Engineer: The target is a ferrous iron transporter FeoA-like domain-containing protein from Bacillota: MVELSKLKAGEKGKIVSVFLPEETAFRLRILGFSQGREITLLKRSFFSRTFLVATEDGRVGLRRKTAEKILLSAENGSVSGAE

The starting antibody Fv, numbered sequentially along each chain, is: VH: QVQLQESGPGLVKPSETLSLTCTVSGGSISSSIDEWGWIRQPPGKGLEWIGSIFLGDFVDYNPSLKSRVTISVDTSKNQFSLKMNSMTAADTAVYYCAREEGRSAGGIYYFRHTEKFYWGQGTLVTVSS VL: QSALTQPPSVSGAPGQRVAISCTGSSAKPGSRRYVHWYQQLPRTAPKLLIYGNTNRASGVPDRFSGSQSGTSASLVITGLQPEDEADYFCQSRDRRTGDTVFGTGTKVTVL

Computed backbone of the complex, before any changes:
Amino acid sequence: MVELSKLKAGEKGKIVSVFLPEETAFRLRILGFSQGREITLLKRSFFSRTFLVATEDGRVGLRRKTAEKILLSAENGSVSGAE
Amino acid sequence: QVQLQESGPGLVKPSETLSLTCTVSGGSISSSIDEWGWIRQPPGKGLEWIGSIFLGDFVDYNPSLKSRVTISVDTSKNQFSLKMNSMTAADTAVYYCAREEGRSAGGIYYFRHTEKFYWGQGTLVTVSS
Amino acid sequence: QSALTQPPSVSGAPGQRVAISCTGSSAKPGSRRYVHWYQQLPRTAPKLLIYGNTNRASGVPDRFSGSQSGTSASLVITGLQPEDEADYFCQSRDRRTGDTVFGTGTKVTVL
């Protein structure tokens, strides 16, 4: 398991859990951060203060403290978005 | 209310660089979570997204144009700009700057379900010898 | 993501109904695709008609409606008026990159 904030640009992961207040967690689920859904880290800002993430529904920016609370399973090769 | 105005040359010679500026009024680029973009439309054809800058320092480009496009911001003038190298006749188009209003909650920045999408008037750029 | 495909043209007589499709990638369970629609009158900038699949922008008559099902979104114009003759574009975001993607455009002709 890995925090979203620890991914490298271009890496993917499936959502395992979100450790954030319920209002924030609910908003993330609507934006494509439901358990089992795949996300891709597109870019990090300077000093990794903001993380740009692609979901099936679009792009979402996350502050570092938010990204640190999103846990992923990194399943290389078997869950690639290329398929 | 936020307003956008394109400025730049209407005529560019083949192989030269197009430089356009979008001046923003009624809001600030530097304090904004919005997406600021460039879109073009060749005469009689559809709309093509060129690229966008957002959240202060993220820039994305249309992959088909990326090799020759640069988008930048001048926060002191409240402007963002487009440079496009190696212009050809195929680049003749109306160029629009645009703004999509963003949302922020709980350390999340996103764009959904908004009618606050602002277009400039557009400026025709002709590429001719 | 693939470009959003629209028919090149549709036509109808005044008072009739026309529909414009906007087709992209297949939807997956639990995902949503948000499609916006723009009207472009000759020699003008595009104007927002429908946002978020179904919501009419301010000042848009209720004869314009939008819907989304599966891989496709649709703009419907009922009671077609001469002033509805224009180009219509859908717009969404690429599912993998989040980049802005426009539809190929549809010319509506009022006969």

How does it sit?

Analyst: All structures and outcomes here are computed rather than measured, so real binding may differ. Heavy-chain CDR-H3 pairs its backbone with the target strand at G61 and R63, and covers helical T24, R27, L28 and L31. CDR-H2 rests around target K43 and L52, while light-chain CDR-L3 approaches target R59.

Engineer: Heavy-chain I108, in CDR-H3, nestles against target T24, R27, L28 and L62. Is I108L neutral for binding?

Analyst: No, it's predicted to be detrimental. Leucine keeps only R27 and L28, suggesting that isoleucine's branching better fits this space between helix and strand.

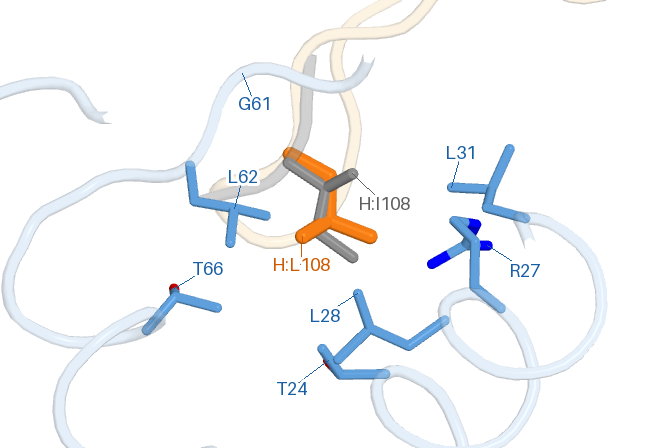
Heavy-chain I108L near target T24, R27, L28 and L62, with the old side chain gray, the new orange and target residues blue. These views use one predicted model apiece and draw its polar contacts as dashes; only those that persist from model to model count as bonds in the text.

Engineer: The backbone of heavy-chain G106 hydrogen-bonds to target T66. Does G106Y favour binding or disfavour it?

Analyst: Disfavours it, in the prediction. Tyrosine touches target E23, T24 and R27 and hydrogen-bonds to E23, but the T66 bond goes. Glycine's flexibility may matter more than added surface.

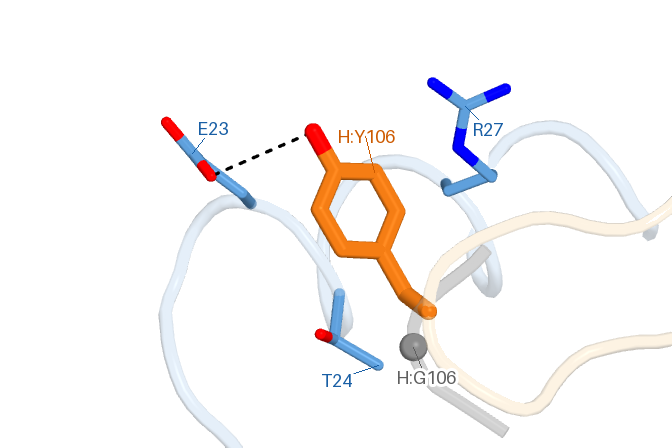
Heavy-chain G106Y beside target E23, T24 and R27.

Engineer: Heavy-chain F58, in CDR-H2, lies against target K43, R44, S45, T50 and L52. Should F58W be considered a downgrade from the template, our best design so far?

Analyst: Yes, a predicted downgrade. Tryptophan retains those partners and adds target F51, so the contacts don't explain it. The larger ring may fit less comfortably.

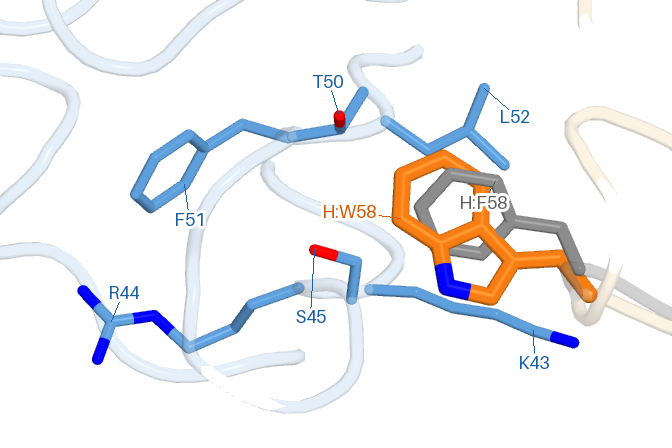
Heavy-chain F58W with target K43, S45, F51 and L52.

Engineer: Back to heavy-chain I108, between the target helix and L62. What does I108T do to binding?

Analyst: It greatly weakens predicted binding. Threonine gives up that packing and hydrogen-bonds to target K65, while the pose shifts and CDR-H2 loses some contacts. A small polar residue probably cannot anchor this hydrophobic patch.

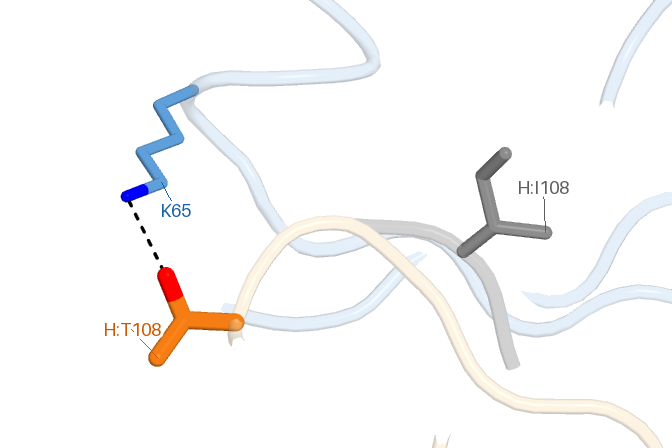
Heavy-chain I108T near target K65, with the old binder laid onto the new pose.

Engineer: Light-chain G98, in CDR-L3, hydrogen-bonds through its backbone to target R59. Can G98H be regarded as beneficial?

Analyst: No, it's expected to be inconsequential. Histidine leans on target G58 and R59, perhaps offsetting the lost bond. The template keeps glycine.

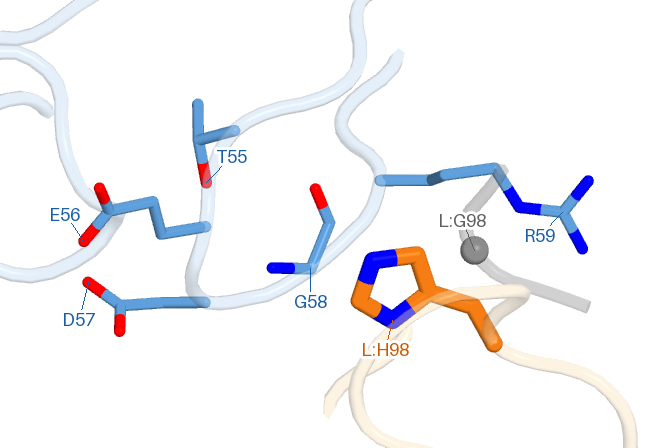
Light-chain G98H beside target G58 and R59.

Engineer: Nearby, light-chain R96 only grazes target L42 and A54. Suppose someone swaps in R96T. Is that an upgrade?

Analyst: No, more of a wash, as modelled. Threonine brushes the same residues, so little seems to depend on this side chain. Arginine stays.

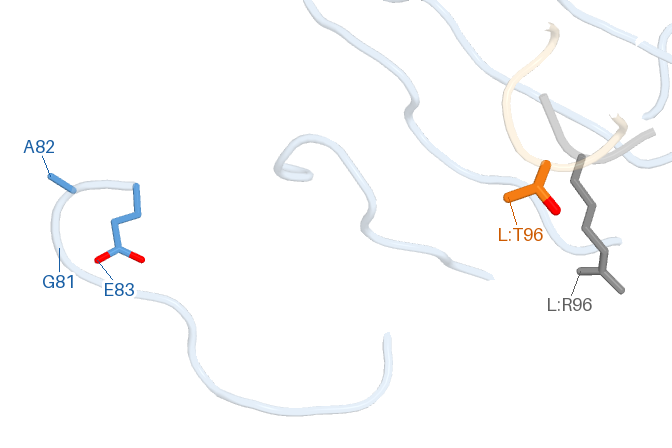
Light-chain R96T with target G81, A82 and E83.

Engineer: Heavy-chain H113, in CDR-H3, has no consistent contact with the target. Is H113P a neutral change?

Analyst: No, it's predicted to be beneficial, and it joins the template. Proline makes no lasting contact either, leaving the gain unexplained, though its restricted backbone might steady the loop.

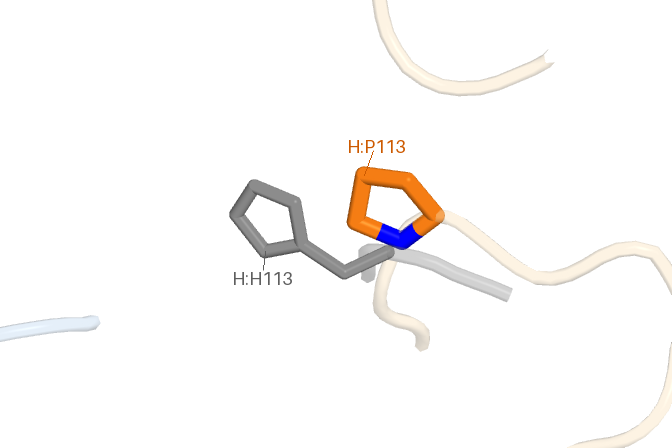
Heavy-chain H113P, with no target residue close enough to draw.

Engineer: Heavy-chain F58 spans the target patch from K43 to L52. Does F58V favour binding or disfavour it?

Analyst: It's expected to disfavour it. Valine retains target K43, S45 and T50 but loses R44 and L52, and a new salt bridge from light-chain R32 to target D57 doesn't compensate. Valine is probably too short for this surface.

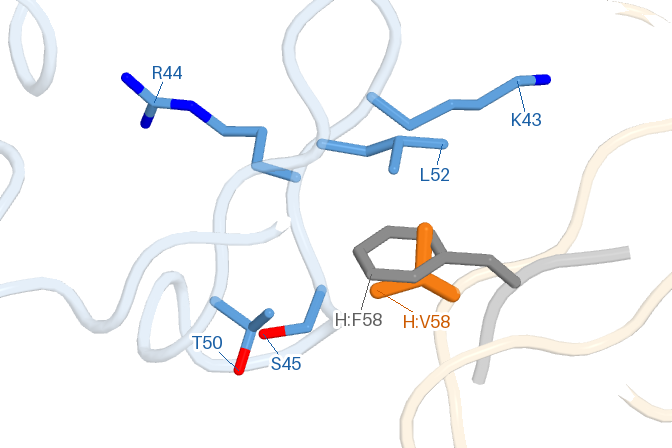
Heavy-chain F58V with target K43, R44, S45, T50 and L52.

Engineer: Heavy-chain Y109, in CDR-H3, touches target T50, G61 and R63, pairing backbones with G61 and hydrogen-bonding to R63. Is the Y109E variant a downgrade from the template?

Analyst: Yes, a large predicted downgrade. Glutamate preserves the backbone pairing and forms a salt bridge with R63, but stops packing against T50 and R63. Complementary charge apparently cannot replace the ring.

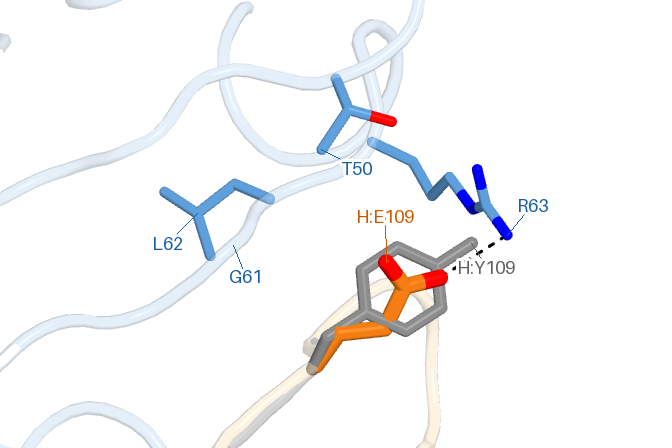
Heavy-chain Y109E beside target T50, G61, L62 and R63.

Engineer: In CDR-H3, heavy-chain A105 touches target R27, while heavy-chain R112 has no stable contact in this template. What does A105F/R112V do to binding?

Analyst: It strengthens predicted binding, and both substitutions carry forward. Phenylalanine covers target E23, T24 and R27, while valine finds no regular partner. Broader helix coverage is a plausible reason, but this variant alone cannot separate the two.

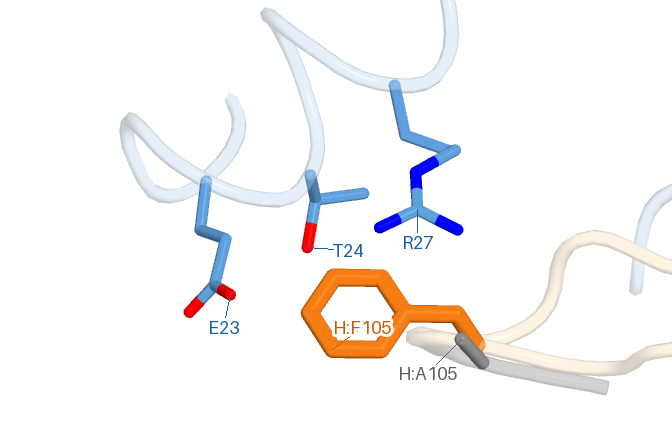
Heavy-chain A105F with target E23, T24 and R27.

Engineer: Heavy-chain Y109 lies on target T50, G61 and R63, and its neighbour Y110 touches target L31 and R27, hydrogen-bonding to the latter. Can Y109G/Y110F be regarded as beneficial?

Analyst: No, it's predicted to be severely detrimental. The antibody cannot be placed reliably, so the new contacts are unknown. Losing a ring and a hydroxyl may unseat the loop, but neither substitution can be blamed alone.

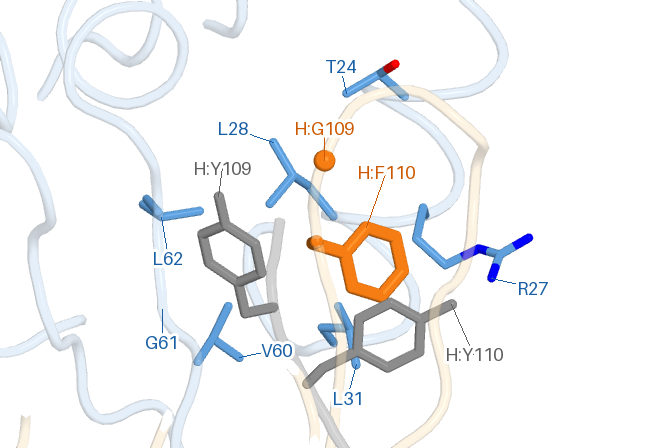
Heavy-chain Y109G/Y110F laid onto the earlier design's pose, near target R27, L31 and G61.

Engineer: Light-chain R95, in CDR-L3, rests on target E56 and hydrogen-bonds to its backbone. Would swapping in R95F be an upgrade?

Analyst: Yes, a computed upgrade, and it enters the template. Phenylalanine merely skims target R59. Elsewhere, heavy-chain I108 gains target V60, heavy-chain Y109 gains target L62, and heavy-chain D57 hydrogen-bonds to the backbone of target F46. The salt bridges from heavy-chain E35 to target R59 and heavy-chain D60 to target K43 disappear, as does heavy-chain V59's backbone bond to K43. The benefit may come from the interface resettling.

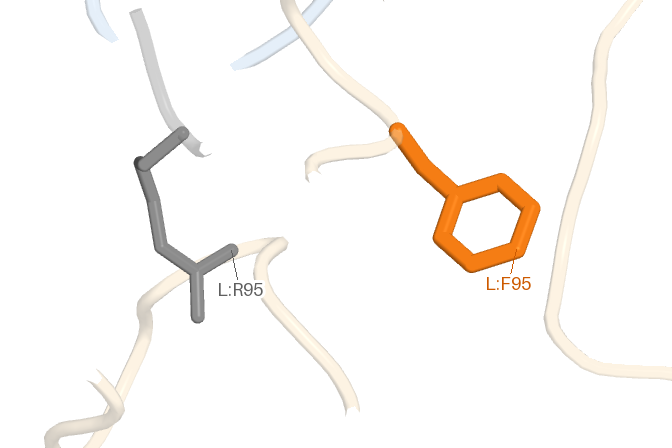
Light-chain R95F, with the old binder laid onto the new pose and no target residue close enough to draw.

Engineer: Heavy-chain F58 still covers target K43, R44, S45, T50 and L52. Is F58Q neutral as far as binding goes?

Analyst: No, it's modelled as detrimental. Glutamine holds only K43 and L52. Although much of this patch is polar, it seems to prefer a flat ring of phenylalanine's size.

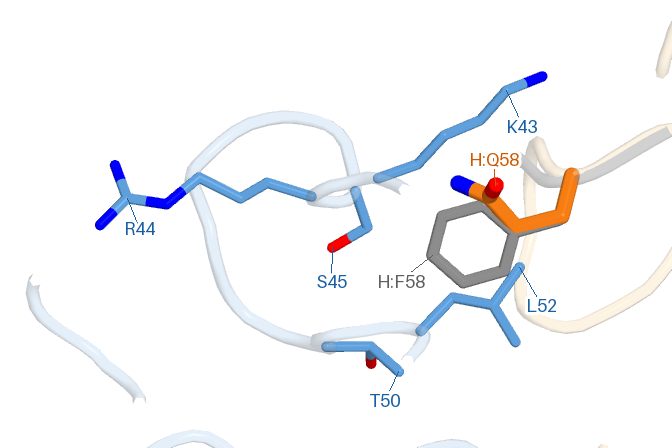
Heavy-chain F58Q near target K43, R44, S45, T50 and L52.

Engineer: Heavy-chain G107 pairs backbones with target R63, and heavy-chain I108 now touches target T24, R27, L28, V60 and L62. Does G107H/I108Y favour binding or disfavour it?

Analyst: Strongly disfavours it, by prediction. Histidine keeps the pairing and makes a backbone bond to target T66, which heavy-chain G106 loses. Tyrosine gains target L31 but leaves T24 and L62. Crowding is plausible, though either substitution could be responsible.

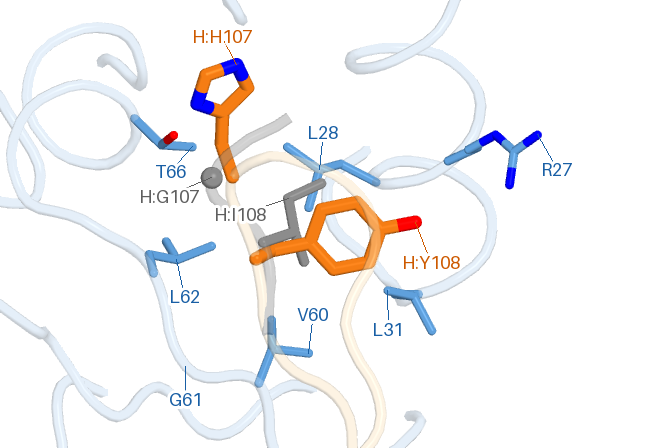
Heavy-chain G107H/I108Y with target R27, L28, L31, V60 and T66.

Engineer: Heavy-chain F105 covers target E23, T24 and R27. Should the reversion F105A be considered a downgrade?

Analyst: Yes, an expected downgrade. Alanine reaches only R27, and heavy-chain G106 loses its bond to target T66. Since heavy-chain V112 remains, this supports a contribution from the ring itself.

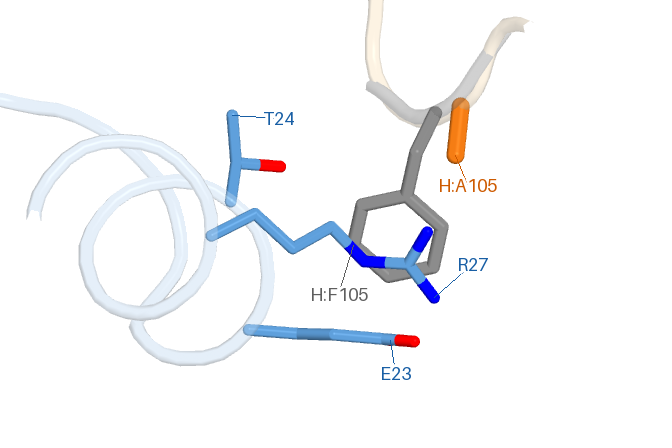
Heavy-chain F105A beside target E23, T24 and R27.

Engineer: With heavy-chain F105 on that same helical patch, what does F105H do to binding?

Analyst: Nothing notable; predicted binding holds steady. Histidine covers the same residues and hydrogen-bonds to the backbone of target E23, while heavy-chain Y110 loses its bond to target R27. Either ring seems adequate, and phenylalanine stays.

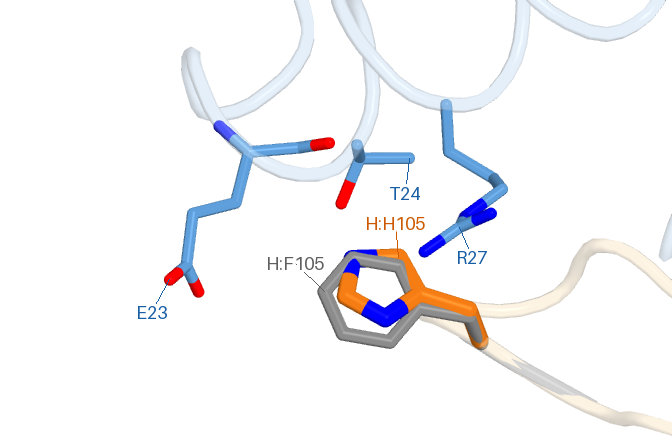
Heavy-chain F105H near target E23, T24 and R27.

Engineer: Which design is best overall?

Analyst: The one with heavy-chain A105F/R112V/H113P and light-chain R95F. It is predicted to bind far better than the start, with a confidently modelled interface: VH: QVQLQESGPGLVKPSETLSLTCTVSGGSISSSIDEWGWIRQPPGKGLEWIGSIFLGDFVDYNPSLKSRVTISVDTSKNQFSLKMNSMTAADTAVYYCAREEGRSFGGIYYFVPTEKFYWGQGTLVTVSS VL: QSALTQPPSVSGAPGQRVAISCTGSSAKPGSRRYVHWYQQLPRTAPKLLIYGNTNRASGVPDRFSGSQSGTSASLVITGLQPEDEADYFCQSRDFRTGDTVFGTGTKVTVL

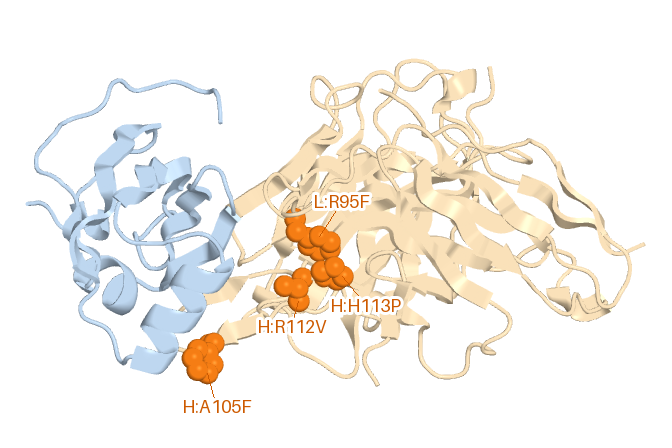
The final complex, with the target pale blue, the binder pale orange and side chains differing from the start as orange spheres.

Engineer: What does this target want from a binder?

Analyst: The predictions favour a CDR-H3 that pairs with the target strand at G61 and R63 while covering the adjacent helix. On the heavy chain, that means phenylalanine or histidine at 105, glycine at 106, isoleucine at 108 and tyrosine at 109, supported by phenylalanine at 58 in CDR-H2. Heavy-chain G107 and Y110 look worth keeping, though neither is varied alone. Heavy-chain P113 and light-chain F95 appear to help indirectly, while light-chain 96 and 98 tolerate the substitutions tried.

The predictions argue against resizing heavy-chain F58, reshaping heavy-chain I108, adding bulk at the CDR-H3 glycines, or trading close packing for polar side chains, even where a salt bridge forms.